Scientist: The target is a DUF6922 domain-containing protein: MALKLNPKEIPESVLACVWFANPDKLEWETQKTVVITSVLNRGQWEAVQWIYRTYGEAAIKSVVAHPGRGQWFPQSLRFWLTFFSISLDSQTFQKALLHL

The starting minibinder is: QEREAFEEIEREIRRLDEEFAALLALVASDSARREVLRALAPPPEGGEGGEPVDPPRRATAERLFAYYQAVLDRLDRLAFSPEGFEALRRRRRQ

A model of the two together, with the target as the first chain:
Amino acid sequence: MALKLNPKEIPESVLACVWFANPDKLEWETQKTVVITSVLNRGQWEAVQWIYRTYGEAAIKSVVAHPGRGQWFPQSLRFWLTFFSISLDSQTFQKALLHL
Amino acid sequence: QEREAFEEIEREIRRLDEEFAALLALVASDSARREVLRALAPPPEGGEGGEPVDPPRRATAERLFAYYQAVLDRLDRLAFSPEGFEALRRRRRQ
């Protein structure tokens, strides 16, 4: 099912997390993995609530369980893994981390 | 002089590690995690009153998340300095 979003309804706290993208051109449904990852990395409570209502818990848990390579801060990923009680092997965890 | 700055940064990193471990222990707690999940979940379908989640539970979830955000902000401040960035990088490699 295609998710219909009104750009005026997207909270500023979410837009701040996807600062790298033009919100008018962001494909919010097809790029939901990027949006969810960005919000879980650094988003405020309001932004986390928004992705939960917009994409649903199952989509969020799937993103955390299959973290994109090189996309995560270590503390953020460890927090959400702990929160959802998801186990990752250490190689998968390490591959997901941003290298500074 | 530079050694004193590095030692102070290392102490702050250890303090942040302890605070983050405490946060993870809270989040691993079934009651705290359940309260946060309830605050994140959409209202039940067919709810008659449309009443939000109980305010004390919502305040607890928001407070836990504010604490988490404060820890991340302190780590970011360390990463803005060369000494802090190097200390954080060295810790990861070990």

All structures and binding outcomes here are predictions, with no measurements behind them.

With threonine in place of binder Val27 and serine in place of Arg92, is binding tighter or looser?

Colleague: Looser, by prediction, so the starting design remains the incumbent. Val27 rests against target Phe79 and Thr82, and Arg92 hydrogen-bonds to the backbone of target Leu98. The variant cannot be placed reliably, so its contacts are unknown and either mutation could be responsible.

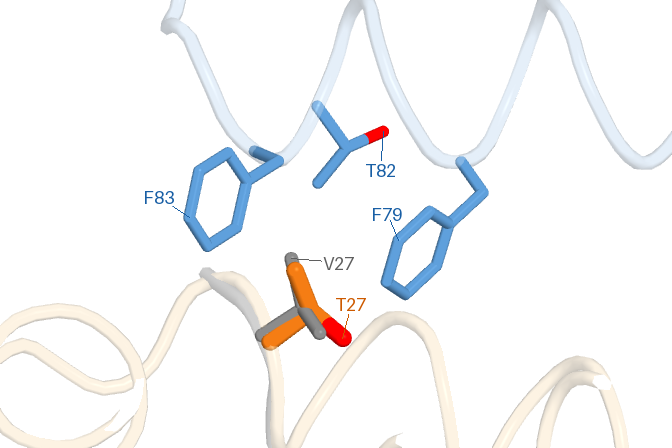
Threonine in place of binder Val27, with the old side chain gray, the new one orange, and target Phe79, Thr82 and Phe83 blue. Each close-up shows one of several predicted models, with close polar atoms joined by dashes; the text follows the consensus of the predictions, so the two can differ.

Scientist: How would you classify valine in place of binder Leu23, with tyrosines in place of Leu40 and Leu64?

Colleague: As strongly affinity-reducing in the prediction. Leu23 and Leu64 touch target Phe79, while Leu40 nestles among target Trp45, Val48, Gln49 and Tyr52. The tyrosines may crowd these largely hydrophobic sites, but there is no dependable pose to check.

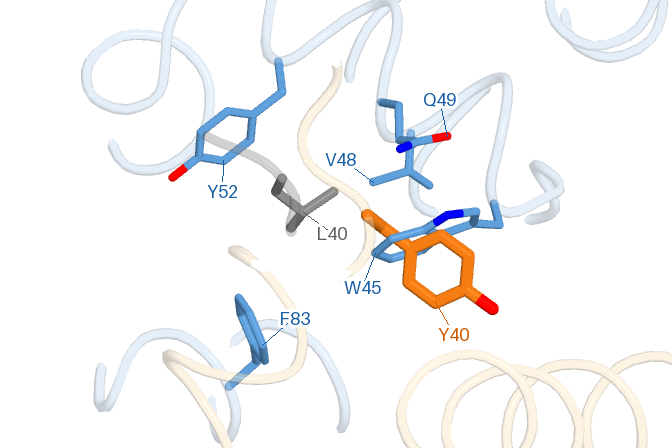
Tyrosine in place of binder Leu40, overlaid on the earlier pose beside target Trp45, Val48, Gln49, Tyr52 and Phe83.

Scientist: Do leucine in place of Arg58 and arginine in place of Glu62 make a better or worse binder?

Colleague: A better one, as modelled, and it becomes the incumbent. In the binder's third helix, position 58 trades a glancing contact with target Gln49 for one with Trp45. Binder Arg62 lies against that tryptophan, as the glutamate did. Arginine may suit an aromatic face better, though the mutations' effects cannot be separated.

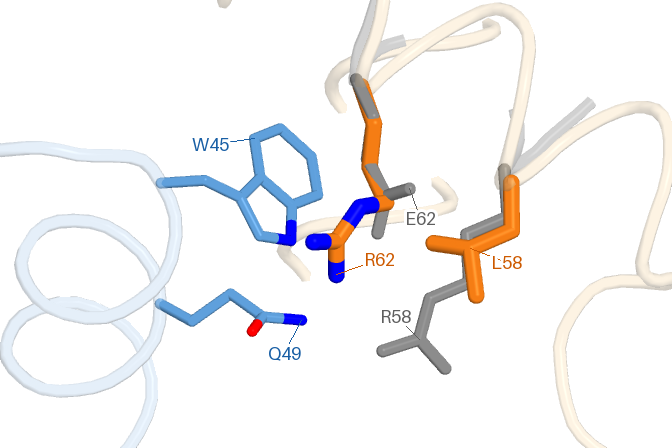
Arginine in place of binder Glu62 and leucine in place of Arg58, with target Trp45 and Gln49.

Scientist: Is a binder with threonine in place of Val27, serine in place of Ala28 and valine in place of Leu58 worth pursuing?

Colleague: No, it is predicted to bind far worse, with no trustworthy pose. Ala28 and Leu58 only graze target Thr82 and Trp45, respectively, whereas Val27 sits against the target's hydrophobic surface. Threonine there again accompanies a loss, suggesting, without proving, that its hydroxyl is unwelcome.

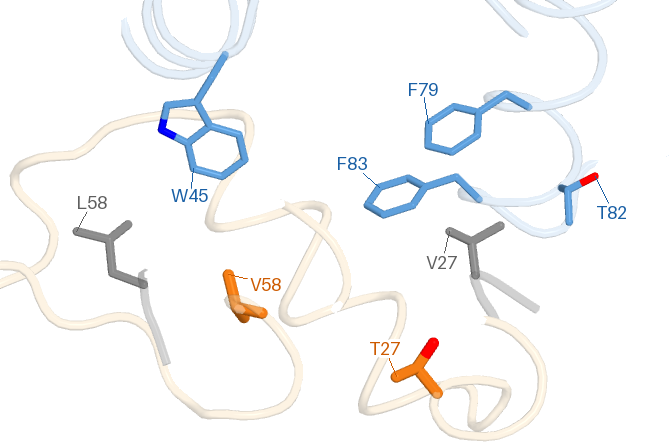
Threonine in place of binder Val27 and valine in place of Leu58, overlaid on the earlier pose with target Trp45, Phe79, Thr82 and Phe83.

Scientist: What do tyrosine in place of binder Phe20, threonine in place of Arg33 and glutamine in place of Leu58 do to the complex's strength?

Colleague: They are expected to weaken it. Phe20 touches target Gln75 and Arg78; tyrosine keeps only Gln75, adding a hydrogen bond to its backbone. Positions 33 and 58 let go of target Phe83 and Trp45. The binder shifts, pulling its Leu23, Leu24 and Val27 off target Phe79, and new polar contacts apparently fail to compensate.

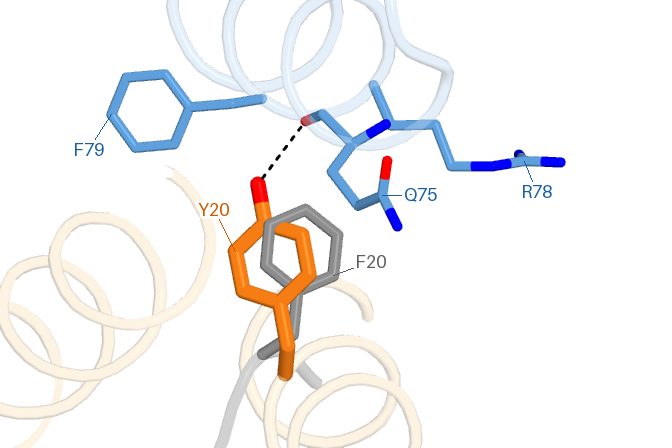
Tyrosine in place of binder Phe20, with target Gln75, Arg78 and Phe79.

Scientist: How does recognition change with tyrosine in place of binder Phe65, arginine in place of Leu72 and glutamine in place of Asp76?

Colleague: Predicted recognition improves, and these third-helix mutations carry forward. Tyr65 keeps the ring's contacts with target Gln44, Trp45, Val48 and Trp80 and hydrogen-bonds to the Gly43 backbone. Where leucine hardly reached, Arg72 bonds to the backbone of target Arg42 and Gly43. Position 76 exchanges a salt bridge to target Arg42 for contact with Phe73. Satisfying exposed backbone groups plausibly helps, though the credit is shared.

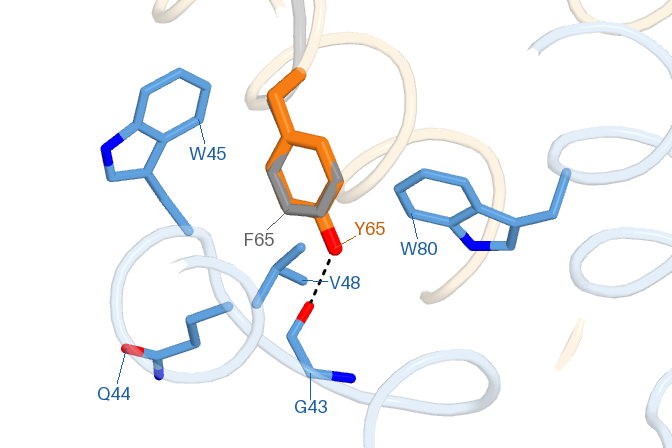
Tyrosine in place of binder Phe65, with target Gly43, Gln44, Trp45, Val48 and Trp80.

Scientist: Is the binder tighter or looser with glutamate in place of Ala21?

Colleague: Tighter, as computed, making this the incumbent. Alanine has no lasting target contact, but glutamate reaches from the first helix to form a salt bridge with target Arg78. As this is the only mutation, that charge pairing is the likely reason.

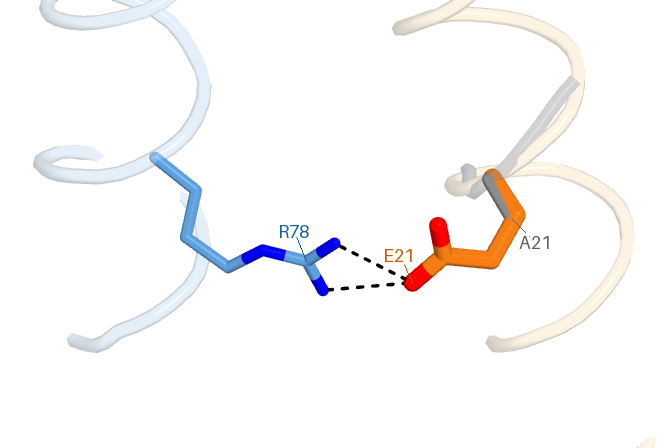
Glutamate in place of binder Ala21, with target Arg78.

Scientist: Is tyrosine in place of binder Arg72, with tryptophan in place of Phe80, affinity-enhancing, affinity-reducing or neutral?

Colleague: Sharply affinity-reducing, by prediction, and no credible pose emerges. Arg72 bonds to the backbone of target Arg42 and Gly43, and Phe80 leans on target Phe73. Tyrosine probably cannot reproduce arginine's hydrogen bonding, although tryptophan's bulk could also matter.

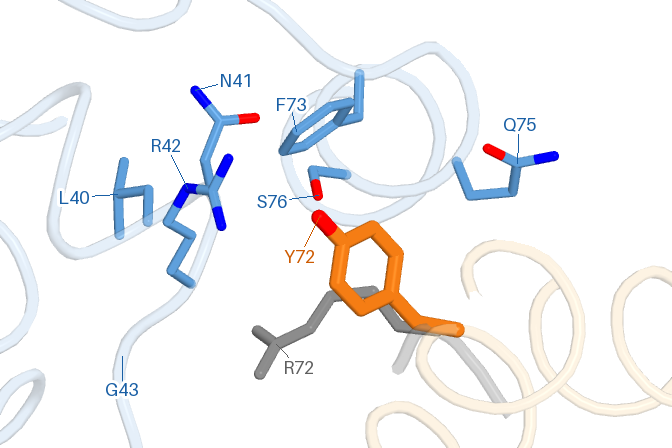
Tyrosine in place of binder Arg72, near target residues including Asn41, Arg42, Gly43 and Phe73.

Scientist: Is the binder better or worse with leucines in place of Val27 and Val36, and phenylalanine in place of Leu64?

Colleague: Better in the prediction, so the incumbent gains all three. Leu27 retains valine's contacts with target Phe79, Thr82 and Phe83. Leu36 extends beyond target Phe83 to Trp45 and Phe79, and Phe64 reaches target Phe79, which Leu64 no longer touches steadily. Together, the larger side chains seem to fill this aromatic patch more fully.

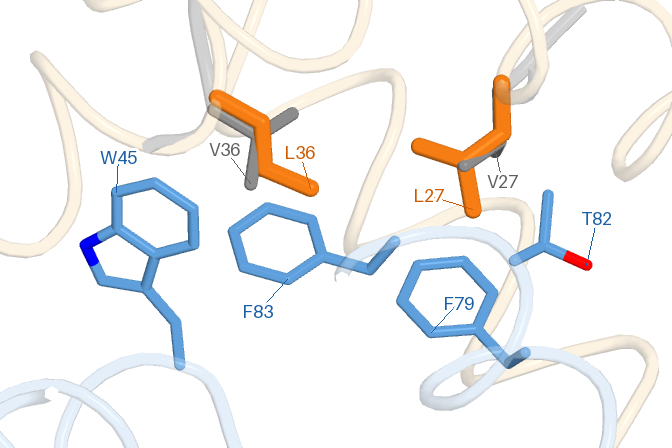
Leucines in place of binder Val27 and Val36, with target Trp45, Phe79, Thr82 and Phe83.

Scientist: Is glutamate in place of binder Arg15, with lysine in place of Arg33, worth pursuing?

Colleague: Not for binding; predicted affinity is about the same, so the incumbent stays. Position 15 is off the interface either way. Lysine loses Arg33's contact with target Phe83 and hydrogen bond to Ser85, suggesting those contribute little.

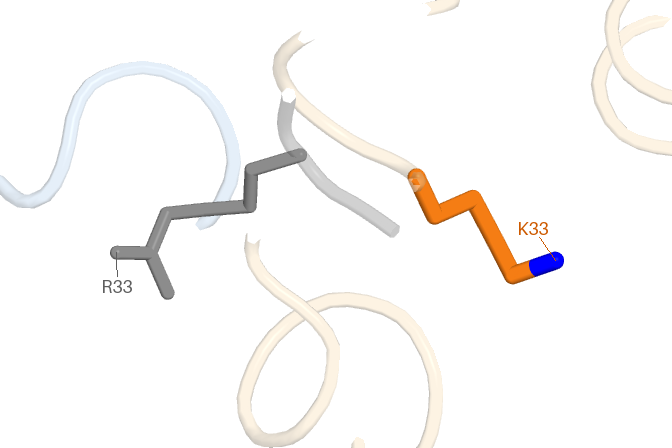
Lysine in place of binder Arg33, with the old binder overlaid on the new pose and no target residue close enough to draw.

Scientist: What happens to the complex with lysine in place of binder Leu24, isoleucine in place of Leu36 and leucine in place of Arg72?

Colleague: It weakens greatly, as modelled, leaving the pose uncertain. Leu24 touches target Arg78 and Phe79, where lysine might be repelled or poorly buried. Isoleucine changes the shape facing the target's aromatic patch, and leucine cannot make Arg72's hydrogen bonds. Any of these could hurt.

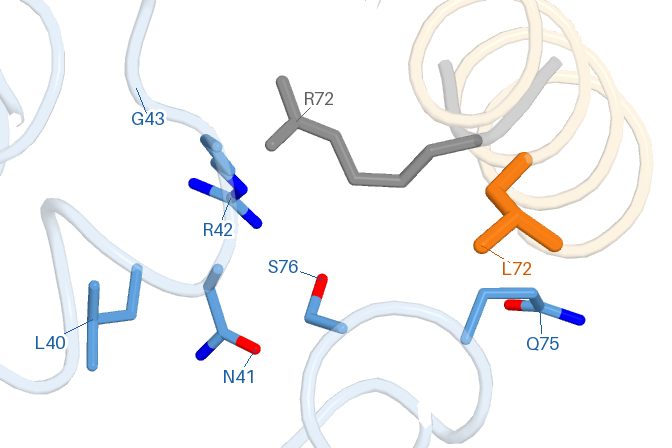
Leucine in place of binder Arg72, overlaid on the earlier pose near target residues including Asn41, Arg42 and Gly43.

Scientist: How do serine in place of binder Arg33, asparagine in place of Ala61 and histidine in place of Tyr68 alter recognition?

Colleague: It is predicted to worsen. Ser33 loses the bond to target Ser85 and only brushes Phe83. Position 61 still skims target Trp45, and His68 keeps tyrosine's contact with target Phe79. Since losing Arg33's contacts was tolerated before, the smaller, more polar ring may matter, but the contacts don't settle it.

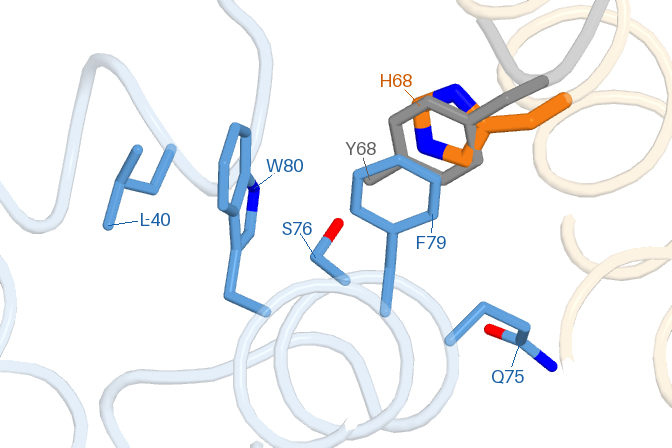
Histidine in place of binder Tyr68, with target Leu40, Gln75, Ser76, Phe79 and Trp80.

Scientist: Is binding tighter or looser with lysine in place of binder Leu24, asparagine in place of Arg33 and arginine in place of Phe85?

Colleague: Far looser, by prediction, with no reliable placement. Besides removing Arg33 from target Phe83 and Ser85, this puts charges where Leu24 meets target Arg78 and Phe79, and where Phe85 meets target Leu100. Lys24 is again a suspect, though not tested alone.

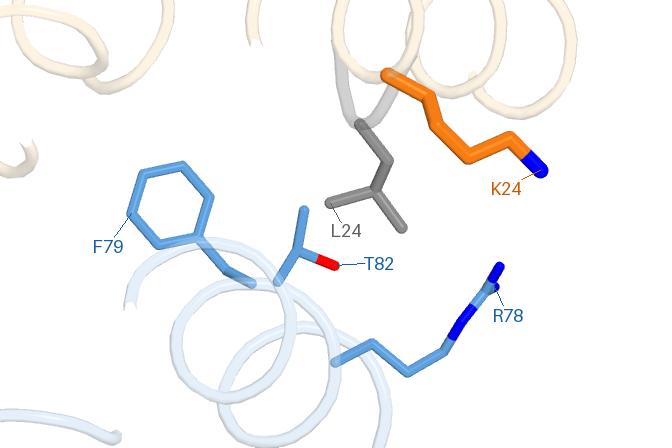
Lysine in place of binder Leu24, overlaid on the earlier pose with target Arg78, Phe79 and Thr82.

Scientist: How would you classify threonine in place of binder Glu35?

Colleague: Neutral for computed affinity, so it isn't kept. Neither side chain at this second-helix position engages the target steadily.

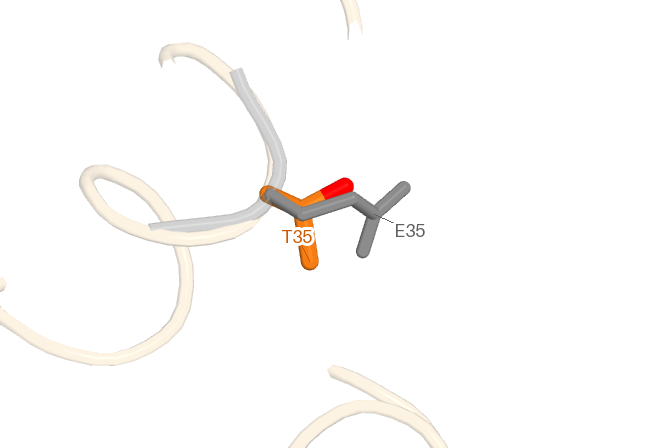
Threonine in place of binder Glu35, with no target residue near enough to show.

Scientist: Does arginine in place of Ala87 make the binder better or worse?

Colleague: Neither; predicted binding stays comparable, and the incumbent stands. This fourth-helix position remains clear of the target. Some contacts from binder Arg72 and Gln76 to target Asn41 drop away, apparently at little cost.

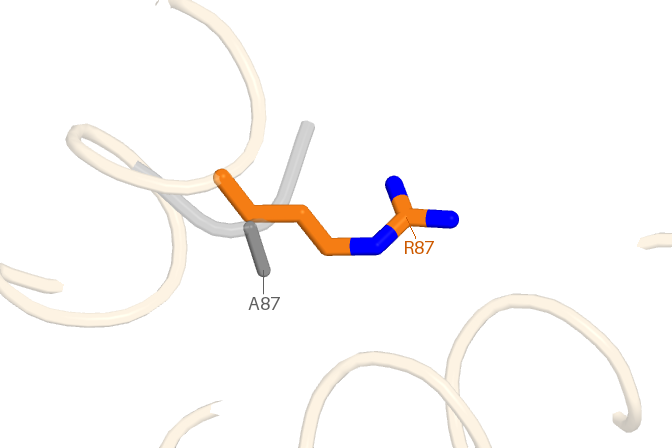
Arginine in place of binder Ala87, with no target residue within drawing range.

Scientist: Is isoleucine in place of binder Leu23, with glycine in place of Ala61, worth keeping?

Colleague: Not for binding, which is expected to be essentially unchanged. Ile23 gains contact with target Phe79, and glycine, like alanine, scarcely reaches target Trp45. Contacts lost elsewhere, with target Tyr52 and Glu57, may offset any gain.

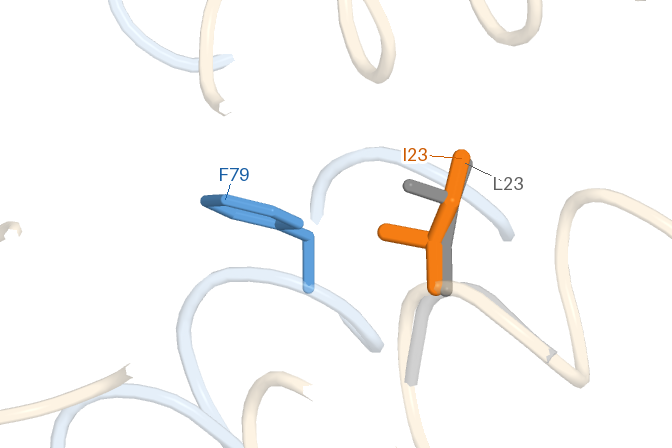
Isoleucine in place of binder Leu23, with target Phe79.

Scientist: What do threonine in place of binder Tyr65 and methionine in place of Phe80 do to the complex?

Colleague: They weaken it severely in the prediction. Tyr65 spans target Gln44, Trp45, Phe79 and Trp80 and bonds to the Gly43 backbone; threonine reaches only Trp45, albeit with a hydrogen bond. Met80 loses phenylalanine's hold on target Phe73 and Leu100. Losing the rings' broad coverage probably explains the drop.

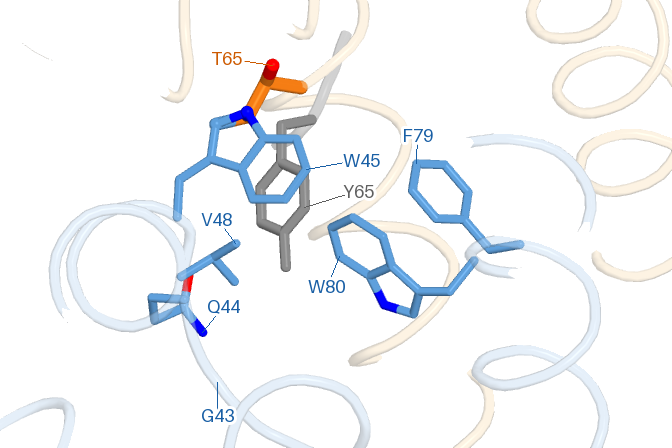
Threonine in place of binder Tyr65, with target Gly43, Gln44, Trp45, Val48, Phe79 and Trp80.

Scientist: How does glutamate in place of binder Leu26 alter recognition?

Colleague: Modelled recognition is about the same, and the incumbent remains. Neither residue makes a sustained target contact, which probably explains why the charge is tolerated.

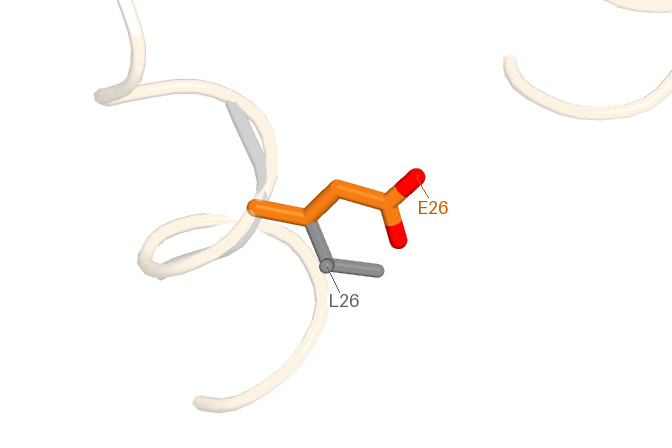
Glutamate in place of binder Leu26, with no target residue close enough to appear.

Scientist: Which design is best overall?

Colleague: The incumbent carrying Glu21, Leu27, Leu36, Leu58, Arg62, Phe64, Tyr65, Arg72 and Gln76. It is predicted to bind far better than the starting design, with a confidently modelled interface.

Its sequence is: QEREAFEEIEREIRRLDEEFEALLALLASDSARRELLRALAPPPEGGEGGEPVDPPRLATARRFYAYYQAVRDRLQRLAFSPEGFEALRRRRRQ

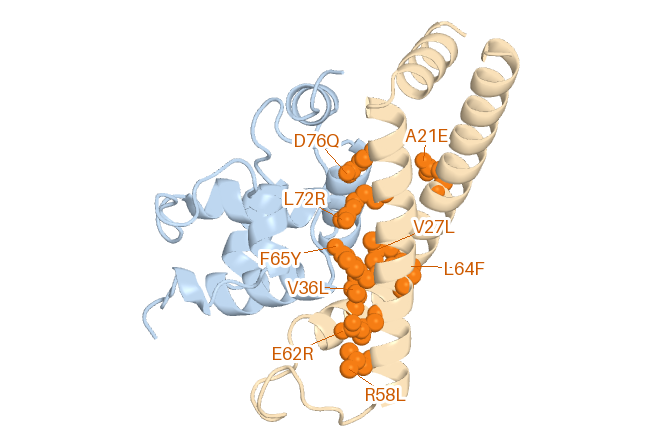
The final complex, with the target pale blue, the binder pale orange and side chains differing from the start as orange spheres.

Scientist: What does this target want from a binder?

Colleague: The predictions favor generous hydrophobic coverage of target Trp45, Phe79, Trp80 and Phe83, supplied by binder leucines at 24, 27, 36, 37 and 40 and aromatic rings at 64, 65 and 68. Binder Phe80 and Phe85 extend that coverage to the target's Phe73 and Leu100 patch.

Around this core, they favor hydrogen-bond donors, binder Tyr65 and Arg72, facing the target backbone from Asn41 to Gly43. They also favor complementary charges: binder Glu21 against target Arg78, and binder Arg62 against target Glu46. Only Glu21's benefit is isolated; the other gains come in groups.

They disfavor variants with polar or charged residues at binder positions 24 and 27, tyrosines at 40 and 64, a small residue at 65, or a replacement for Arg72, though each of those comes with other mutations. Mutations away from the interface, at binder positions 26, 35 and 87, offer no notable predicted gain.